# Side-chain changes in a minibinder against Algoriphagus TonB

The binder covers a surface of the Algoriphagus energy transducer TonB made up of several strands, an adjoining helix and a loop, with a hydrophobic centre and charged, often basic, margins. It is an 82-residue minibinder that meets this surface mainly through its first two helices. All structures and binding outcomes here are computed predictions, and none has been measured.

Target sequence: MISIDINTTETTEIPEVIISDDPPIIDKAEEIMDFTEVQASFKGGMEAWYEYLRKNLKYPSQAKRMGIEGVVLIRFVVNKDGSVQDVEVVRPLGGGCDEVAKEVIENSPEWTPGKMGGRPVRSRMVIPIRFKLQ

Starting binder, the first incumbent: QEEEEEEFELEFIALIRWFYWMMEADEEEEDGDEFARELMEEMEELFEELEEFMEENPGERGRIYRPEFERLRRLLEAARRR

The two are predicted to dock like this:
């Protein structure tokens, strides 16, 4: 029996296979969860997160000169081991802020992974990075 | 189309969960020091972002999440109190 592969296959006997051109889904260990019972978090809590930002987030010179301030929204994945990947700017601010915000996430230390059923999973986060003058 | 709506919804939910984490951290700081004040400013800024998300999606999705958004507003107002 040929399984359905991607959106080009037209079989009426449909096993629960994926729509992509990938092979059938193998397990949930590789999935990226958009919702988890326990959210991924920065080790040391929110105070540690803002201390990290204080030390590592640099205000771009161009943004300072232009008076640009506001919030950059960053989306990224926290892996089961706490490493981050797939860092993406969701809402840009400009003036070089987007690159700096992306870089500080990419270089962040290990996070505590999100959990489902008490076990760590890969999960997606969206967080704000604020640029305020003074 | 439907995928864009799902992505927006997932991003909105993720920001709400981050907001709740900030609220929990703020309550832990109850001593009213410099970090607590900084955190309040961060929460207010994020709340403005959430308002914009709601305004950009006024139809059915905006209606679904309005009760949670209004709950966040009340929590933020309560957190501002001395």
């Amino acid at each position: 029996m040929i399984s359905i592969d991607i959106n080009t296959t037209e079989t009426t006997e449909i096993p629960e296979v994926i729509i992509s051109d990938d092979p059938p889904i193998i397990d949930k260990a590789e999935e990226i969860m958009d919702f988890t019972e326990v959210q991924a978090s920065f080790k040391g809590g929110m105070e540690a997160w803002y201390e990290y930002l204080r030390k590592n987030l640099k205000y771009p010179s161009q943004a300072k000169r232009m008076g640009i301030e506001g919030v950059v929204l960053i989306r990224f994945v926290v892996n089961k081991d706490g490493s981050v990947q797939d860092v993406e700017v969701v809402r840009p601010l400009g003036g070089g802020c987007d690159e700096v915000a992306k870089e500080v996430i990419e270089n962040s230390p290990e996070w505590t992974p999100g959990k489902m059923g008490g076990r760590p999973v890969r999960s997606r986060m969206v967080i704000p990075i604020r640029f305020k003058l003074q | 189309q439907e995928e864009e709506e799902e992505e927006f919804e997932l991003e909105f939910i993720a920001l709400i969960r981050w907001f709740y984490w900030m609220m929990e951290a703020d309550e832990e700081e109850e001593d009213g020091d410099e970090f607590a004040r900084e955190l309040m400013e961060e929460m207010e800024e994020l709340f403005e972002e959430l308002e914009e998300f709601m305004e950009e999606n006024p139809g059915e999705r905006g209606r679904i999440y309005r009760p949670e958004f209004e709950r966040l507003r009340r929590l933020l107002e309560a957190a501002r109190r001395r």

Design 1. The changes are R17Q, E42I and E52R. Binder R17 hydrogen-bonds to target T36, E42 touches target Y50 and pairs with R130, and E52 grazes target R91. Predicted affinity falls sharply against the incumbent. No reliable binding position emerges, possibly because polar anchors are removed from both helices at once.

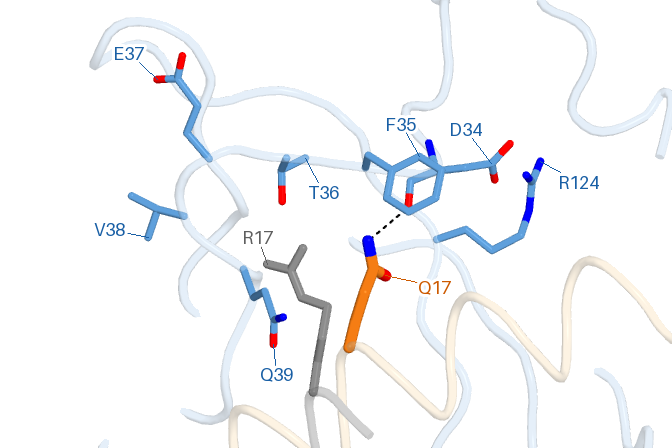
R17Q beside target T36, E37 and Q39, with the old side chain gray, the new one orange and target residues blue. Each close-up shows one of several predicted models, with close polar atoms joined by dashes; only those that persist from model to model count as bonds in the text.

Design 2. A14M, W21M and M22Y alter the first helix, where A14 rests on target V126, W21 covers target S41, F42, G45 and M46, and M22 also meets M46. The set is expected to hurt badly. The model cannot place this binder with confidence; the larger side chains at 14 and 22 may crowd the interface.

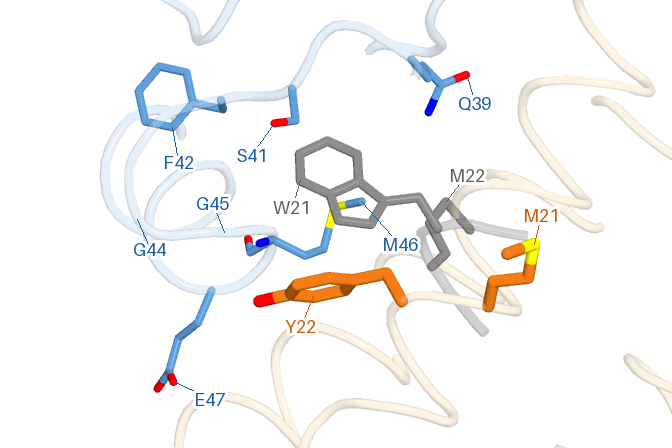
W21M and M22Y, overlaid on the earlier pose, near target S41, F42 and M46.

Design 3. This design combines M22F, F35I and E56N. Binder M22 and F35 both touch target M46, F35 also reaches target E47 and Y50, and binder E56 pairs with target R91. Binding is predicted to weaken greatly. The docking becomes uncertain, perhaps because the reshaped hydrophobic patch fits the target helix poorly.

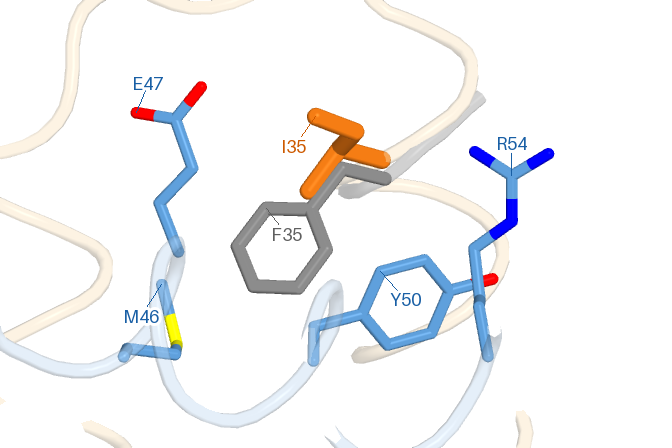
Binder F35I beside target M46, E47 and Y50.

Design 4. Y20G and E28K replace residues without lasting target contacts, while E42V replaces the acid at target Y50 and R130. Predicted affinity falls. No dependable complex is obtained, and either the missing salt bridge or a helix-loosening glycine could be responsible.

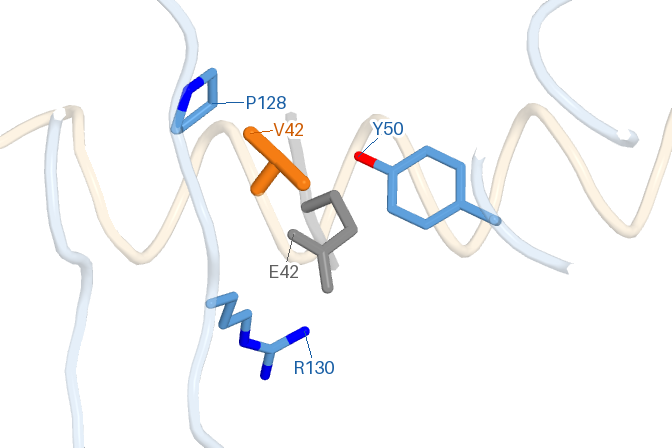
E42V, overlaid on the earlier pose, near target Y50, P128 and R130.

Design 5. The changes are R17D, E45L and E49A. R17 bonds to target T36, while E45 and E49 flank target V71 and reach R130 and R91, respectively. Together they are expected to hurt. Binder D17 only brushes target Q39, L45 lies against target R130, and A49 loses contact, although binder F53 now meets target R91. The new packing probably cannot make up for the lost hydrogen bonds and salt bridge.

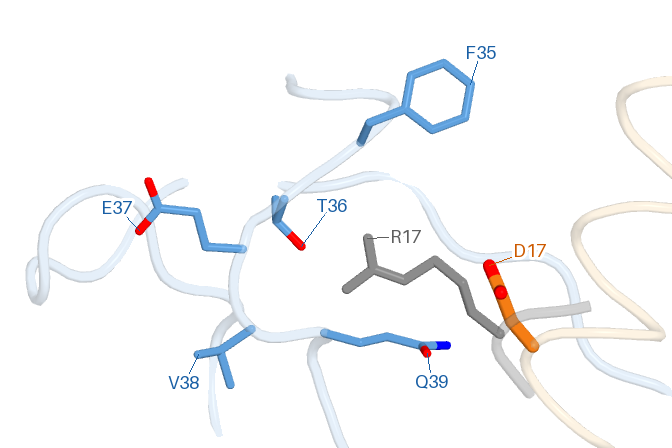
R17D beside target T36, E37 and Q39.

Design 6. E11L, E38I and E42G replace acids that pair with target R75, R54 and R130, respectively. The design is predicted to weaken binding. Its placement is unresolved, plausibly because it offers less negative charge to the target's arginines and puts a glycine in the second helix.

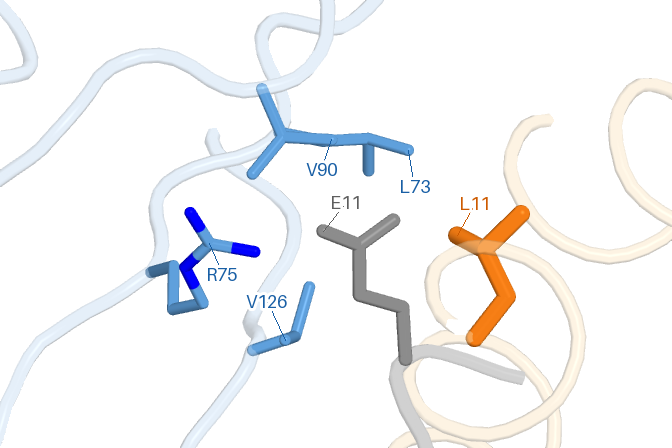
E11L, overlaid on the earlier pose, near target L73, R75 and V126.

Design 7. W18V comes with M22L and E52W. Binder W18 sits among target M46, W49, W111, M125, I127 and P128; M22 touches target M46, and E52 skims target R91. Predicted affinity drops steeply, and no convincing binding mode remains. Valine is probably too small to fill the tryptophan's hydrophobic pocket, though the other changes may contribute.

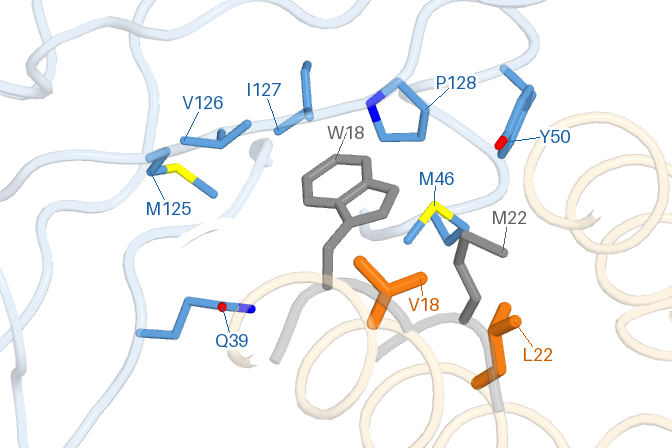
W18V and M22L, overlaid on the earlier pose, near target M46, M125 and P128.

Design 8. The changes are A14S, W21R and E34D. A14 touches target V126, W21 lies across target S41, F42, G45 and M46, and binder E34 has no regular partner. Predicted affinity rises, and this design becomes the incumbent. S14 hydrogen-bonds to the target V126 backbone and, through its own backbone, to target Q39. R21 bonds to the Q39 side chain and the backbone of target Q39 and A40. Binder R17 also gains the target E37 backbone, and L10 gains target R75 and R124. Satisfying exposed backbone groups is a likely benefit, but no single change is isolated.

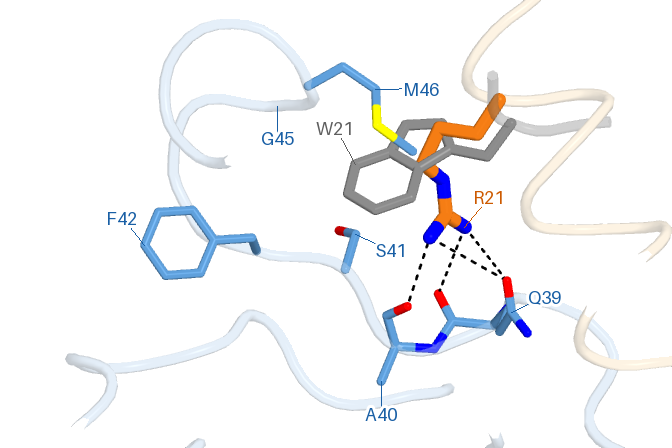
W21R beside target Q39, A40 and S41.

Design 9. W18V, E38I and E42H are made on the new incumbent. W18 fills the hydrophobic pocket, while E38 and E42 touch target Y50 and pair with target R54 and R130, respectively. The combination is expected to hurt severely. The binder has no trustworthy position, consistent with an underfilled pocket and lost charge pairing.

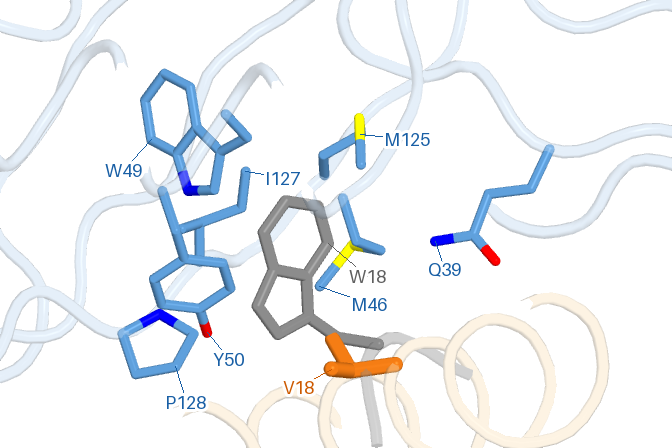
W18V among target M46, W49, M125, I127 and P128.

Design 10. R17Y, W18V and E41W replace the arginine on the target T36 and E37 backbone, the pocket tryptophan, and an acid paired with target R130 and K132. Predicted binding is far weaker, and the complex is again ill defined. Every design carrying W18V behaves this way, which suggests that the large ring matters, although it is never changed alone.

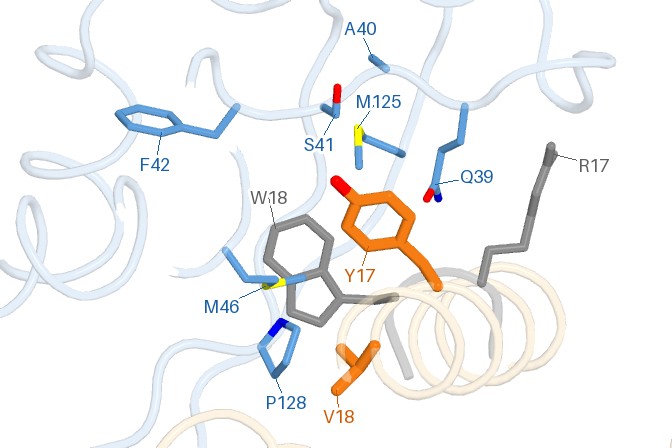
W18V and R17Y, overlaid on the earlier pose, near target Q39, M46 and M125.

Design 11. The changes are L10M, R17K and E49D. L10 touches target D34, R75, R124 and V126, R17 bonds to the target loop backbone, and E49 meets target V71 and R91. Predicted affinity falls a long way. M10 keeps only target D34, K17 merely rests on target Q39, and D49 disengages. Second-helix contacts with target Y50, P128 and R130 are also lost. Preserving charge or hydrophobicity is apparently insufficient when reach and shape differ.

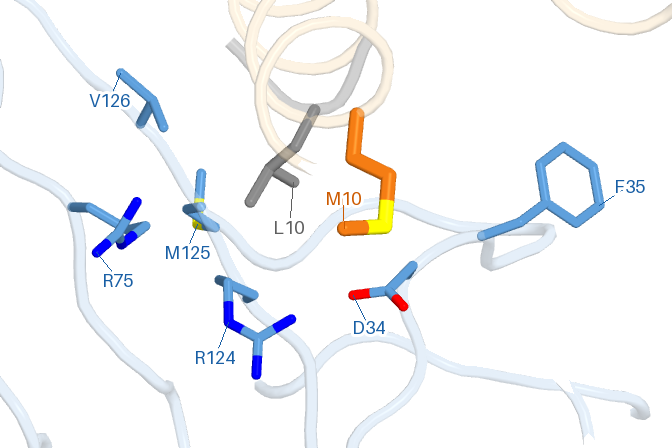
L10M beside target D34, R75, R124 and V126.

Design 12. This design carries E11T, E29M and E42D. E11 touches target V90 and V126, E29 lies near the like-charged target E47, and E42 meets target Y50 and R130. It is predicted to strengthen binding and takes over as the incumbent. T11 retains V126, M29 makes no persistent contact, and D42 hydrogen-bonds to Y50 while pairing with target R130 and K132. The shorter acid may fit this site better, and relief of repulsion from E47 may also help.

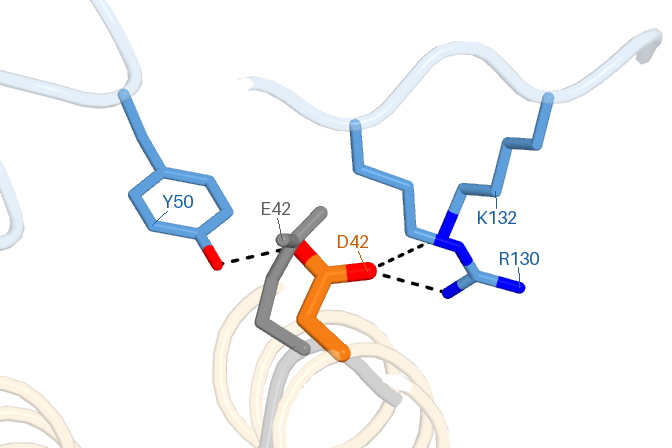
E42D beside target Y50, R130 and K132.

Design 13. E28R, G32L and A36I lie in and around the loop joining the first two helices, and none of the old residues touches the target consistently. Predicted affinity falls sharply. The new residues make no steady contact either, yet the binder shifts and its L10 leaves target R75, R124 and V126. Direct contacts do not explain this; added bulk or loss of the flexible glycine may distort the turn.

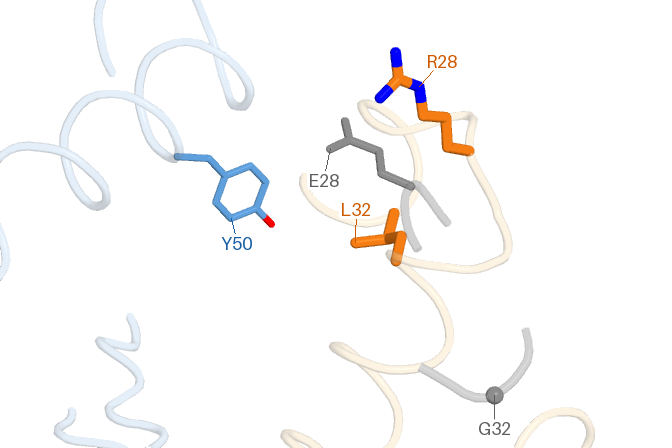
G32L and E28R with target Y50, the old binder overlaid on the new pose.

Design 14. E28R is now joined by E41D and E52R. E28 has no stable target partner, E41 pairs with target K132, and E52 with target R91. The changes are expected to help, and all three pass into the incumbent. D41 pairs with both target R130 and K132, and its backbone hydrogen-bonds to R130. R28 remains free, R52 sits near the like-charged R91, and binder E49 leaves target V71. D41 is the most plausible source of the gain, though it is not tested alone.

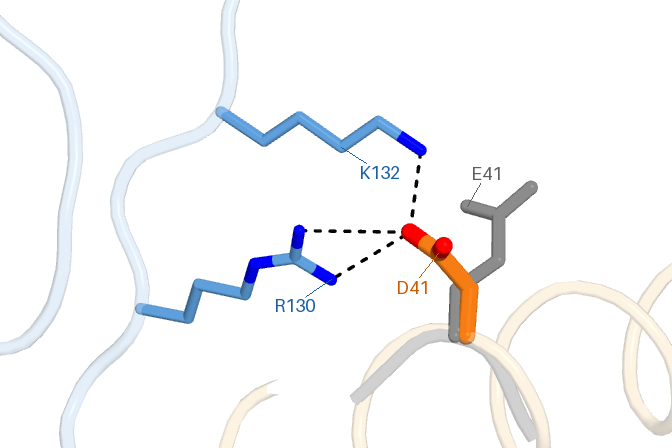
E41D beside target R130 and K132.

Design 15. The changes are Y20G, G32L and F53H. Of the old residues, only F53 reaches the target, lightly, at R91. Binding is predicted to weaken greatly. L32 now touches target Y50, but the binder moves, separating E9 from target F35 and L10 from target R75 and R124. Both designs containing G32L shift, which points to a structural role for the glycine.

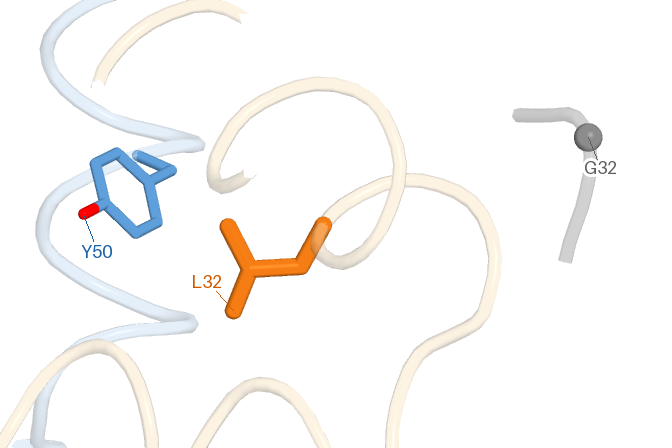
G32L near target Y50, the old binder overlaid on the new pose.

Design 16. E9L, R21K and E45D replace residues touching, respectively, target F35, the target's Q39 to S41 stretch, and target V71 and R130. They are expected to hurt considerably. L9 and D45 lose contact, and binder D41 releases R130. K21 keeps bonds to the Q39 side chain and A40 backbone but misses the Q39 backbone. Lysine probably cannot match arginine's spread of hydrogen-bond donors, and aspartate may be too short at 45.

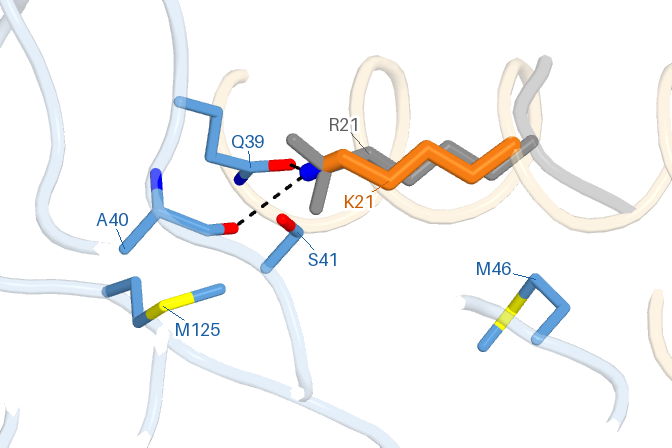
R21K beside target Q39, A40 and M46.

Design 17. The changes are E9V, I13S and R21M. E9 and I13 rest against target F35, and R21 bonds to target Q39 and A40. Predicted affinity drops steeply. V9 and S13 still touch target F35, but M21 only contacts target M46, and binder R17 loses the target E37 backbone. Methionine's side chain donates no hydrogen bonds, which likely loosens the hold on the loop.

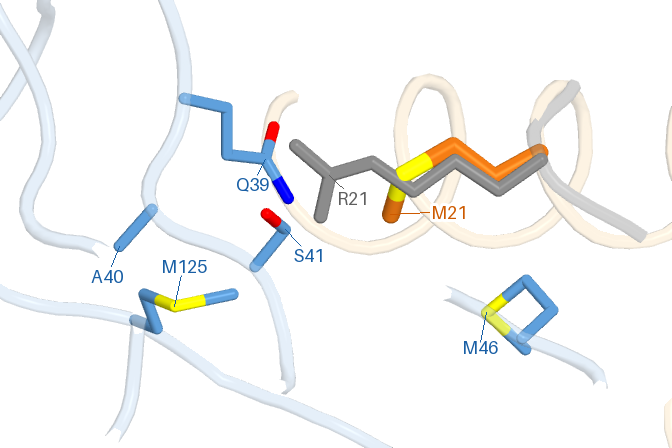
R21M beside target Q39, A40 and M46.

Design 18. E9P, R21K and E56R replace the partners of target F35, of target Q39 and A40, and of target R91. Much weaker binding is predicted. The binder repositions, P9 and R56 have no lasting contacts, and K21 touches only target M46. Proline may disturb the first helix, compounding the loss of the loop bonds and the R91 salt bridge.

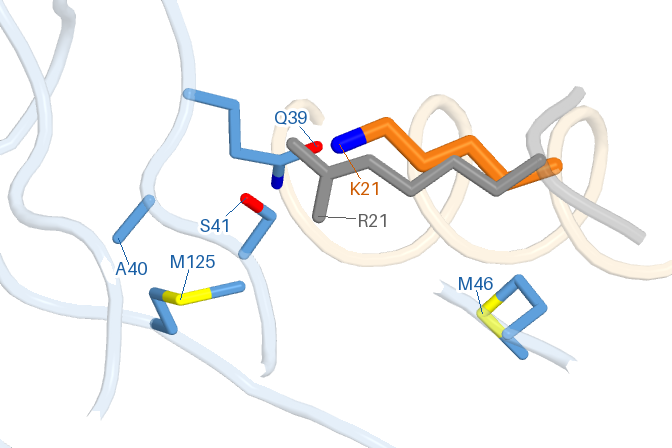
R21K with target Q39, A40, S41 and M46.

Design 19. L39A, D42E and L46D alter the second helix, where L39 touches target Y50, D42 bonds to target Y50 and R130, and L46 rests on target P128. Predicted affinity falls heavily. The binder shifts, A39 and D46 disengage, and E42 keeps only the R130 salt bridge. Earlier incumbents accommodate glutamate at 42, so losing the leucines, with a charge introduced beside P128, is the likelier cause.

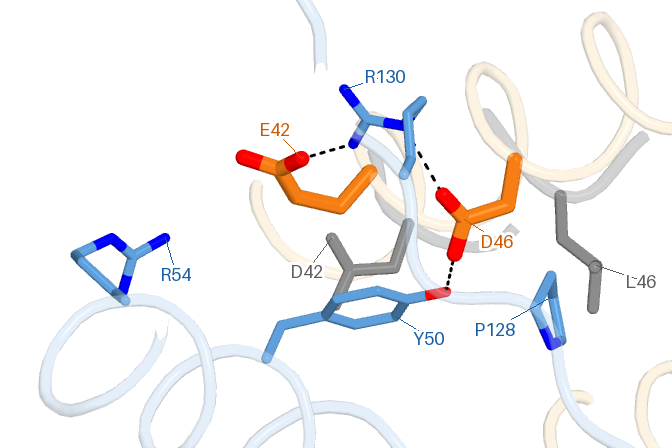
D42E and L46D near target Y50, P128 and R130, the old binder overlaid on the new pose.

Design 14 is the best overall. It carries E11T, A14S, W21R, E28R, E29M, E34D, E41D, E42D and E52R, has a confidently modelled interface, and is predicted to bind far better than the starting binder.

Final sequence: QEEEEEEFELTFISLIRWFYRMMEADERMEDGDDFARELMDDMEELFEELERFMEENPGERGRIYRPEFERLRRLLEAARRR

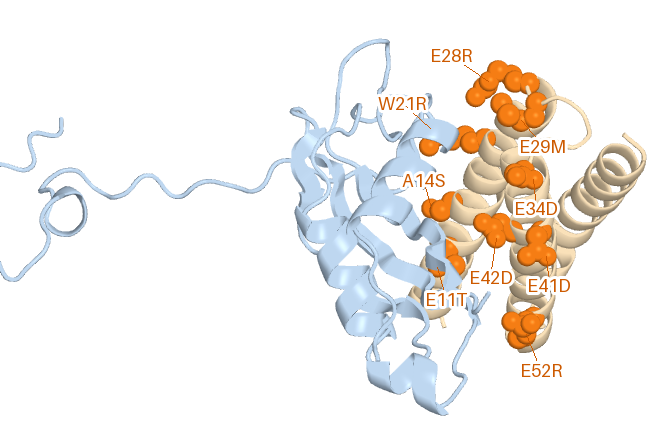
The final complex, with the target pale blue, the binder pale orange and side chains that differ from the start as orange spheres.

The predictions favor a hydrophobic centre built around binder W18, whose large ring fills the pocket lined by target M46, W49, W111, M125, I127 and P128. Around it, binder L10, L15 and L46 cover the target strands, while binder M22, F35 and L39 cover the target helix. Beside this centre they favor hydrogen bonds to the target backbone: a small hydroxyl side chain at binder position 14 for V126, and arginines at 17 and 21 for the loop from T36 to A40. The basic margin is best matched by acids of suitable length, with aspartates at binder 41 and 42 near target R130 and K132, and glutamates at 45, 49 and 56 reaching target R130 or R91.

The predictions disfavor shrinking binder W18, replacing either loop-binding arginine even with lysine, removing the acid at 42, or putting a charge at 46. They also argue against glycine or proline within the binding helices, and against bulk in place of the binder's G32. Because every design changes several residues together, these preferences are inferences, firmest where a pattern recurs.